Octanoyltransferase, here from Vesicomyosocius okutanii subsp. Calyptogena okutanii, is an enzyme that transfers an eight-carbon acyl chain during lipoate synthesis. The site in question spans the start of a helix, a neighbouring strand and the loops around them.

The target's sequence is: MRVINLGRQDYLNIWDKMKTFTNTRDKNTKDELWIVEHNPVFTQGVSSKPEHILSNTDIPIVQTDRGGQVTYHGPGQVIIYCLFDLKRLGMGVKRIIEIIENSIIDLLRTYTIKAHLKSGAPGVYIDNAKIAALGLRIKQSRIYHGLSLNIDMDLSPFIQINPCGYQNLKVTQLCDLTDSRDTLNIIAKKLSQILINYVSRNRH

The starting design is a helical minibinder of 67 residues: MSDENYTVEDFKDFLKVIELSDELIDKVLKYAKENDVESIKKILIKEIGPVFIEQTLDFVEELRKQQ

The predicted pose of the binder on its target:
Amino acid sequence: MRVINLGRQDYLNIWDKMKTFTNTRDKNTKDELWIVEHNPVFTQGVSSKPEHILSNTDIPIVQTDRGGQVTYHGPGQVIIYCLFDLKRLGMGVKRIIEIIENSIIDLLRTYTIKAHLKSGAPGVYIDNAKIAALGLRIKQSRIYHGLSLNIDMDLSPFIQINPCGYQNLKVTQLCDLTDSRDTLNIIAKKLSQILINYVSRNRH
Amino acid sequence: MSDENYTVEDFKDFLKVIELSDELIDKVLKYAKENDVESIKKILIKEIGPVFIEQTLDFVEELRKQQ
């Protein structure tokens, strides 16, 4: 599995690259993890309504091919895009979801943070606050998109959105929960290594 | 958007890849014709969790546009 740290990336550009990789890969193409940050961006699905963005904003709004909720990406949020072939890995999609979720929970445990999942709501939570999001898409048994984890970011843009009528979505981040001085790049490297270890142990 | 030729067979194939049983696939297809989004979400949350709700609803919306 290749791990590629791409640094700060424009959302539309990296999204196009993910689709191209997914469409052109074959059974011999190694799976990849892309570690990125985005410049500030709201992403919205095809059914989003204007009232889901509550104020006039300088943050770009990108229409995605995803249905569902408005969300925010920005500096200080680690993103790991997971470019996996289910047939090549010999794994089902449920196992991949479990691996991503467990990797985030295990990482947070190394900071003495107890995290959990919520039934019916995607993401990883500490009490009632979301610290990580999961979003996957599948084309012909090939996965793209991945996870986001809030590390040390400006959380105020989350106040400007009301995704799908959910009021008062609480968010948190790692720097508010630990005294650790680990940088975003160190944390991303730790999380990617936990992901690699889970995938290697389950590959048949 | 990225897949402009959404078919019922493409939707069935997707539902198989996310590990729904043939019985549940038939129920999801029925609810999709009825535009019963809430019943579809309930099935997905119970069987596989919420991760693929958005992609499933994209299929439902695209198939509705073709009717």

At the outset, the binder's Val51 and Phe52 rest on a hydrophobic patch around the target's Ile97 and Leu136. Each step makes one mutation in the incumbent, the best design so far. However believable they look, the structures and outcomes here are all computed, not measured.

The first step changes valine 17 to serine, in the binder's first helix, where the valine leans on the target's Ile138. Predicted binding is stronger, and this design becomes the incumbent. Ser17 still touches Ile138, and the binder's Phe14 joins it, although Ile18 and Glu19 lose contact with the target's Val93 and Lys94, respectively. A small polar side chain may suit this border between hydrophobic patch and polar loop.

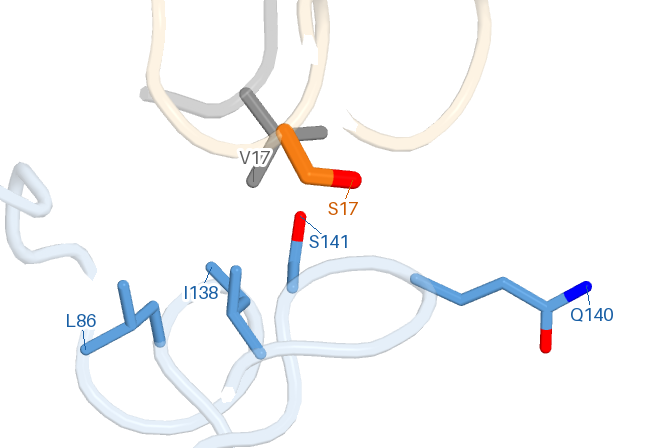
Valine 17 to serine, with the old side chain in gray, the new one in orange, and target residues Leu86, Ile138, Gln140 and Ser141 in blue. Only one of the repeated predictions is pictured each time, with dashes for its possible hydrogen bonds; only those that persist from model to model count as bonds in the text.

Next comes isoleucine 45 to lysine, in the third helix, replacing a side chain that lies against the target's Gly120. The mutant scores far below the incumbent and is dropped. Its position on the target cannot be modelled reliably, so there are no new contacts to interpret. Possibly a charge disrupts packing that the isoleucine supports.

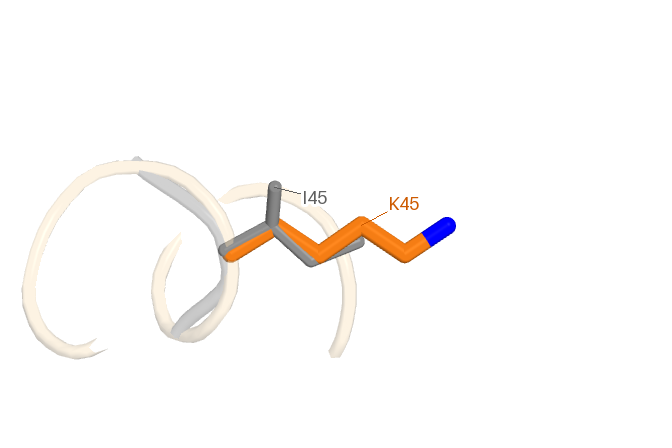
Isoleucine 45 to lysine, with the old binder laid onto the new pose and no target residue near enough to draw.

Back in the first helix, the mutation is serine 17 to aspartate, where the serine touches the target's Ile138. This design is superior by the score and takes over. Asp17 keeps that contact and adds hydrogen bonds to the target's backbone at Gln140 and Ser141, and to the Ser141 side chain. A short side chain ending in a carboxylate is a good acceptor for backbone amides and hydroxyls, which probably explains the gain.

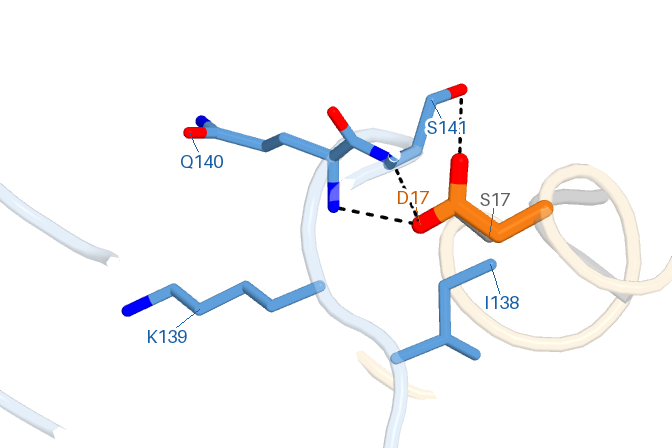
Serine 17 to aspartate, beside the target's Ile138, Lys139, Gln140 and Ser141.

Aspartate 58 to lysine reverses a charge in the fourth helix. The aspartate sits against the target's Arg66 and Gly67, hydrogen-bonds to the Gly67 backbone and forms a salt bridge with Arg137. The mutant scores above the incumbent, so Lys58 is carried forward with Asp17. The binder shifts, bringing the lysine against the target's Val46. The binder's Glu4 now pairs with Arg137, and its Glu54 bonds to the backbone of the target's Gly68. The benefit may come from this rearrangement as much as from the lysine itself.

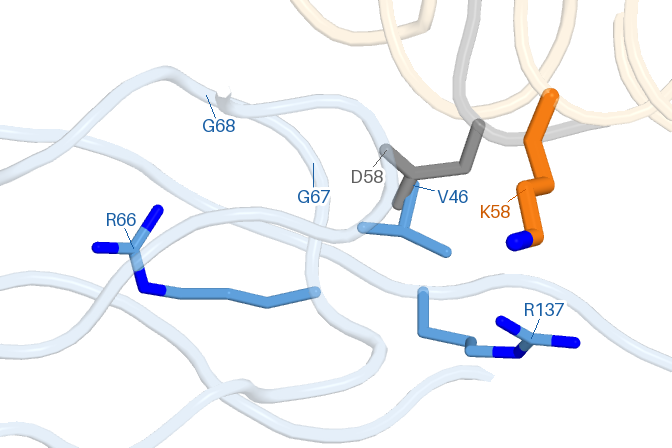
Aspartate 58 to lysine, with the target's Val46, Arg66, Gly67, Gly68 and Arg137.

At the binder's amino terminus, methionine 1 to tryptophan enlarges a residue that only grazes the target's Asn23. Predicted binding is essentially unchanged, and the incumbent stays. The ring settles against the target's Lys19 and Asn23, but Asp17 loses its hydrogen bond to the target's Gln140, and Ile48 leaves the target's Val93. Gains and losses may cancel.

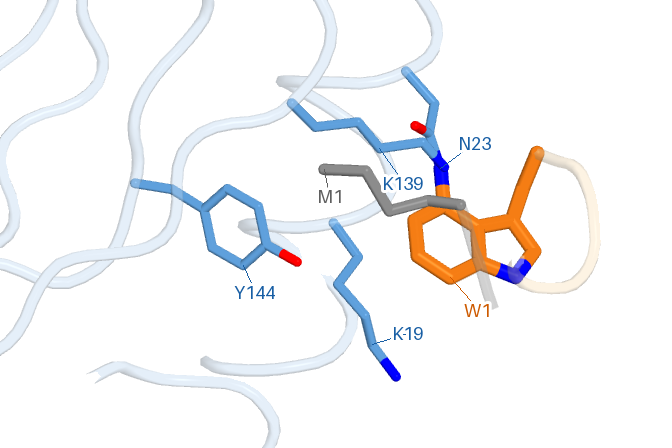
Methionine 1 to tryptophan, with the old binder laid onto the new pose near the target's Lys19, Asn23, Lys139 and Tyr144.

Methionine 1 to phenylalanine puts a smaller ring at the same glancing contact with Asn23. It scores about level with the incumbent and is not kept. Phe1 reaches the target's Lys19, Asn23, Arg137, Lys139 and Tyr144, while the same Asp17 and Ile48 contacts disappear. A broader footprint at the terminus apparently need not make a better interface.

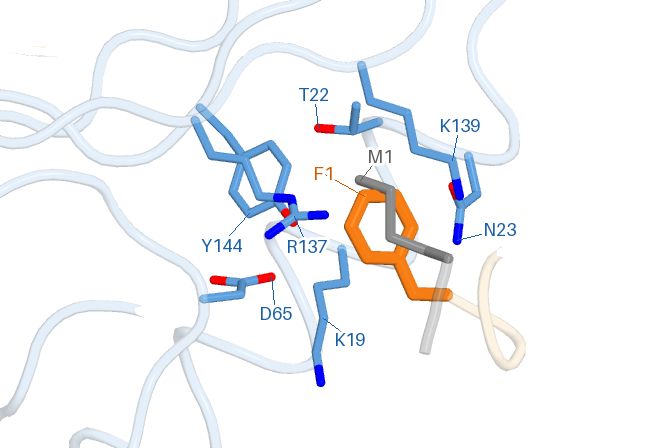
Methionine 1 to phenylalanine, among target residues including Lys19, Asn23, Arg137, Lys139 and Tyr144.

The following step, glutamate 38 to lysine, flips a charge at a third-helix position with no lasting contact with the target. The two designs are comparable by the score, so Glu38 remains. The lysine finds no partner on the target either, which is probably why the charge matters little.

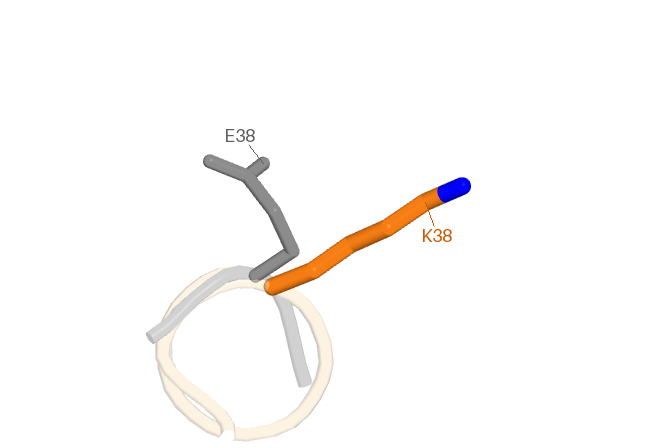
Glutamate 38 to lysine, with no target residue close enough to show.

Tyrosine 6 to tryptophan alters the binder's opening loop, where the tyrosine brushes the target's Arg137. Predicted binding is much weaker, and the mutation is discarded. Trp6 lies against Arg137, but the binder's Glu4 loses its salt bridge to that arginine. Phe14 also leaves the target's Ile138, and Asp17 loses its bond to Gln140. The larger ring seems to make its contact at the expense of more useful ones.

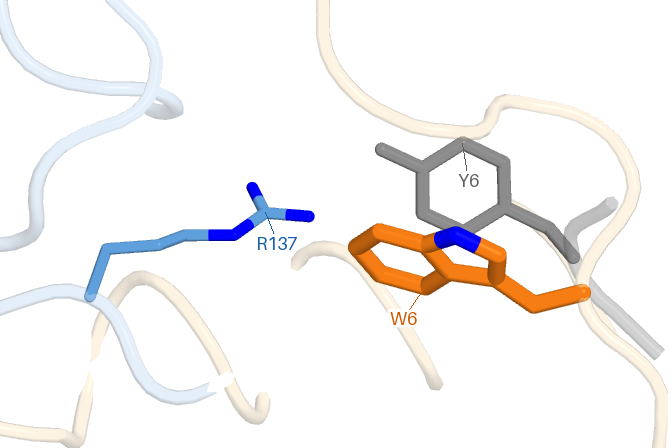
Tyrosine 6 to tryptophan, next to the target's Arg137.

In the loop after the first helix, the mutation is glutamate 19 to lysine. The glutamate touches the target's Gly92 and hydrogen-bonds to the backbone of Val93 and Lys94. The result is far inferior by the score, and Glu19 stays. Lys19 still meets Gly92, but the hydrogen bonds vanish and the binder's Ile48 comes away from the target helix. The first turn of a helix exposes backbone amides that favor a negative partner, so the glutamate probably provides a cap that lysine cannot.

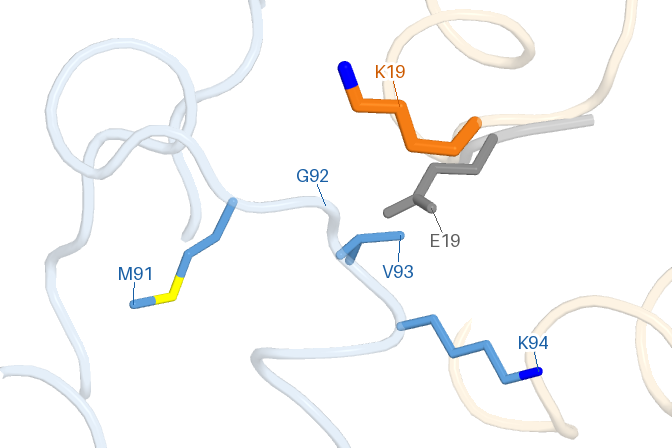
Glutamate 19 to lysine, alongside the target's Met91, Gly92, Val93 and Lys94.

Valine 51 to tyrosine enlarges a loop residue nestled against the target's Ile97 and Leu136. Predicted binding holds about steady, leaving the incumbent in place. Tyr51 touches the target's Ile97, Pro122 and Leu134, and hydrogen-bonds to Glu101 and the Gly123 backbone. There is evidently room for a ring, but losing the Leu136 contact, along with others made by the binder's Asp17, Ile45 and Ile48, may offset the gains.

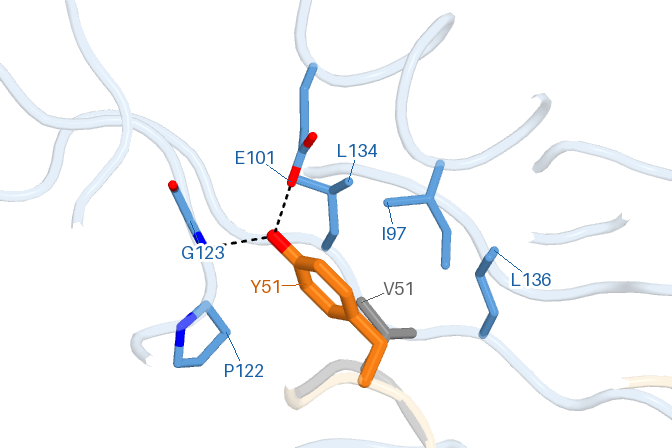
Valine 51 to tyrosine, with the target's Ile97, Glu101, Pro122, Gly123, Leu134 and Leu136.

Glutamate 19 to threonine revisits the residue that bonds to the backbone of the target's Val93 and Lys94. This design scores below the incumbent and is set aside. Like lysine, threonine keeps the Gly92 contact without the hydrogen bonds, and the binder's Ile48 again loses packing. Since a neutral residue also falls short, the loss of the carboxylate is likely part of the cost in both cases.

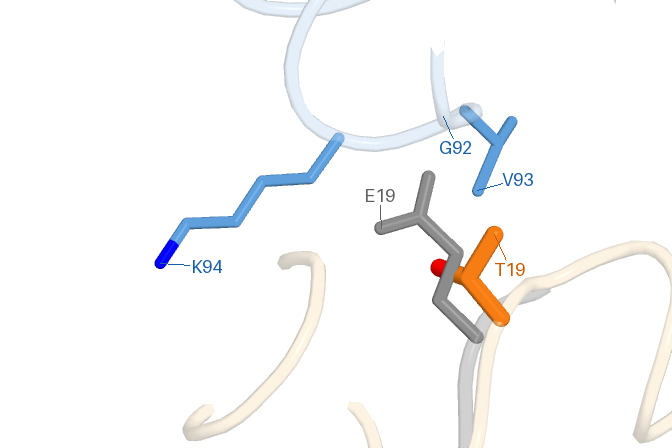
Glutamate 19 to threonine, beside the target's Gly92, Val93 and Lys94.

With methionine 1 to glutamine, a polar side chain replaces the one skimming the target's Asn23. The score hardly separates the designs, and methionine is retained. The backbone of Gln1 hydrogen-bonds to the target's Lys19, while the binder's Asp17 and Glu19 lose bonds to Gln140 and Val93, respectively. The terminus appears to care little whether it is aromatic or polar.

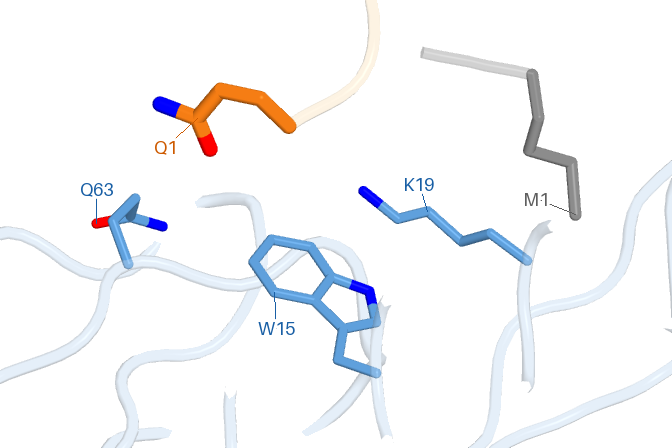
Methionine 1 to glutamine, with the old binder laid onto the new pose near the target's Trp15, Lys19 and Gln63.

Valine 37 to leucine lengthens a third-helix side chain that has no consistent partner on the target. Predicted binding is much the same, so the incumbent stands. Leu37 also stays clear of the interface, which probably explains the indifference, although Glu19 loses its bond to the target's Val93.

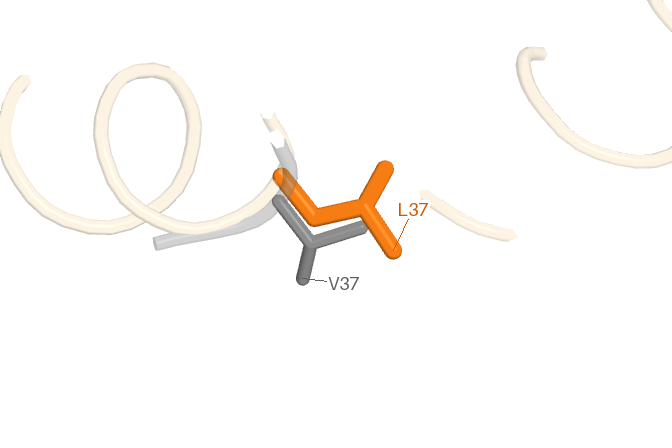
Valine 37 to leucine, with no target residue within drawing range.

Proline 50 to methionine changes a loop residue that fits against the target's Gly120, Ala121 and Pro122. The mutant is markedly inferior by the score and is not adopted. Met50 keeps Gly120 and Pro122 but misses Ala121. The binder's Ile45 leaves Gly120, and its Glu4 loses the salt bridge to Arg137 as Asp3 and Tyr6 find new contacts. Proline's compact, rigid ring may hold the loop in a shape that a flexible side chain cannot maintain.

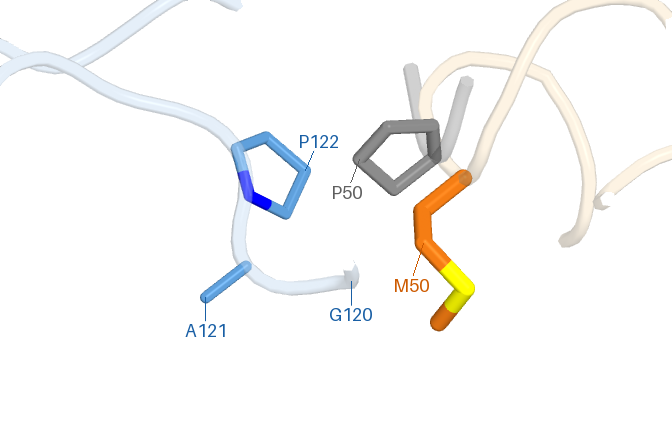
Proline 50 to methionine, against the target's Gly120, Ala121 and Pro122.

Aspartate 17 to tyrosine replaces the residue that touches the target's Ile138 and hydrogen-bonds to Gln140 and Ser141. Predicted binding is far weaker, and Asp17 stays. The tyrosine lies against those same residues and bonds to the target's Lys87, but the hydrogen bonds to the Gln140 loop are gone, and the binder's Glu19 and Ile48 lose contacts with the target helix. Bulk seems a poor substitute for a close polar fit here.

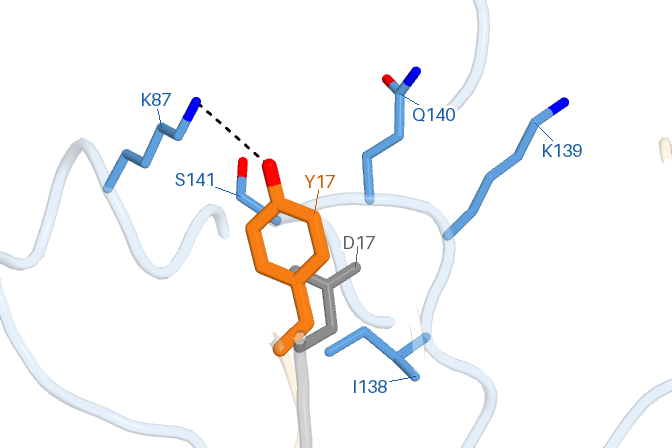
Aspartate 17 to tyrosine, with the target's Lys87, Ile138, Lys139, Gln140 and Ser141.

The best design overall carries valine 17 to aspartate, reached by way of serine, and aspartate 58 to lysine. It scores far above the starting design, and its interface is predicted with confidence.

Its sequence is: MSDENYTVEDFKDFLKDIELSDELIDKVLKYAKENDVESIKKILIKEIGPVFIEQTLKFVEELRKQQ

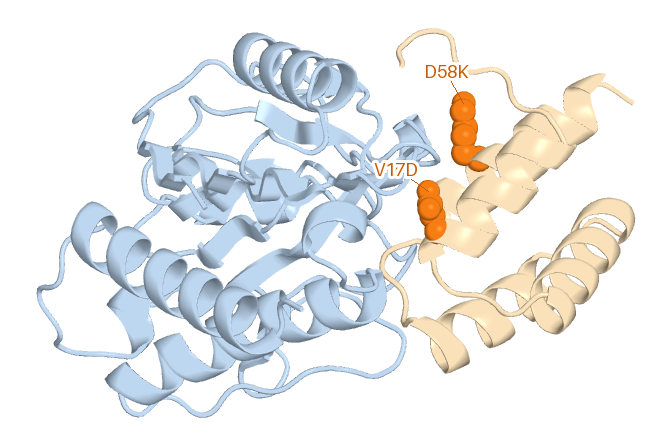
The whole final complex, with the target in pale blue, the binder in pale orange, and the changed side chains, Asp17 and Lys58, as orange spheres.

For this target, the predictions favor a hydrophobic centre with well-placed polar anchors around it. The binder's Phe14, Ile18, Ile48, Val51 and Phe52 cover the patch formed by the target's Val93, Ile97, Leu136 and Ile138, while Ile45 and a rigid Pro50 meet the target's Gly120 loop. At the rim, binder position 17 does best with a short acidic side chain that bonds to Gln140 and Ser141, and position 19 with a glutamate at the start of the target helix. Lysine is preferred to aspartate at 58, in a pose where the binder's Glu4 pairs with the target's Arg137.

The changes tried at binder positions 1, 37 and 38 make little difference, as does tyrosine at 51. The predictions argue against lysine at 45, methionine at 50, tryptophan at 6, and giving up the carboxylate at 17 or 19. A larger side chain often adds contacts of its own, but these need weighing against the ones it displaces elsewhere.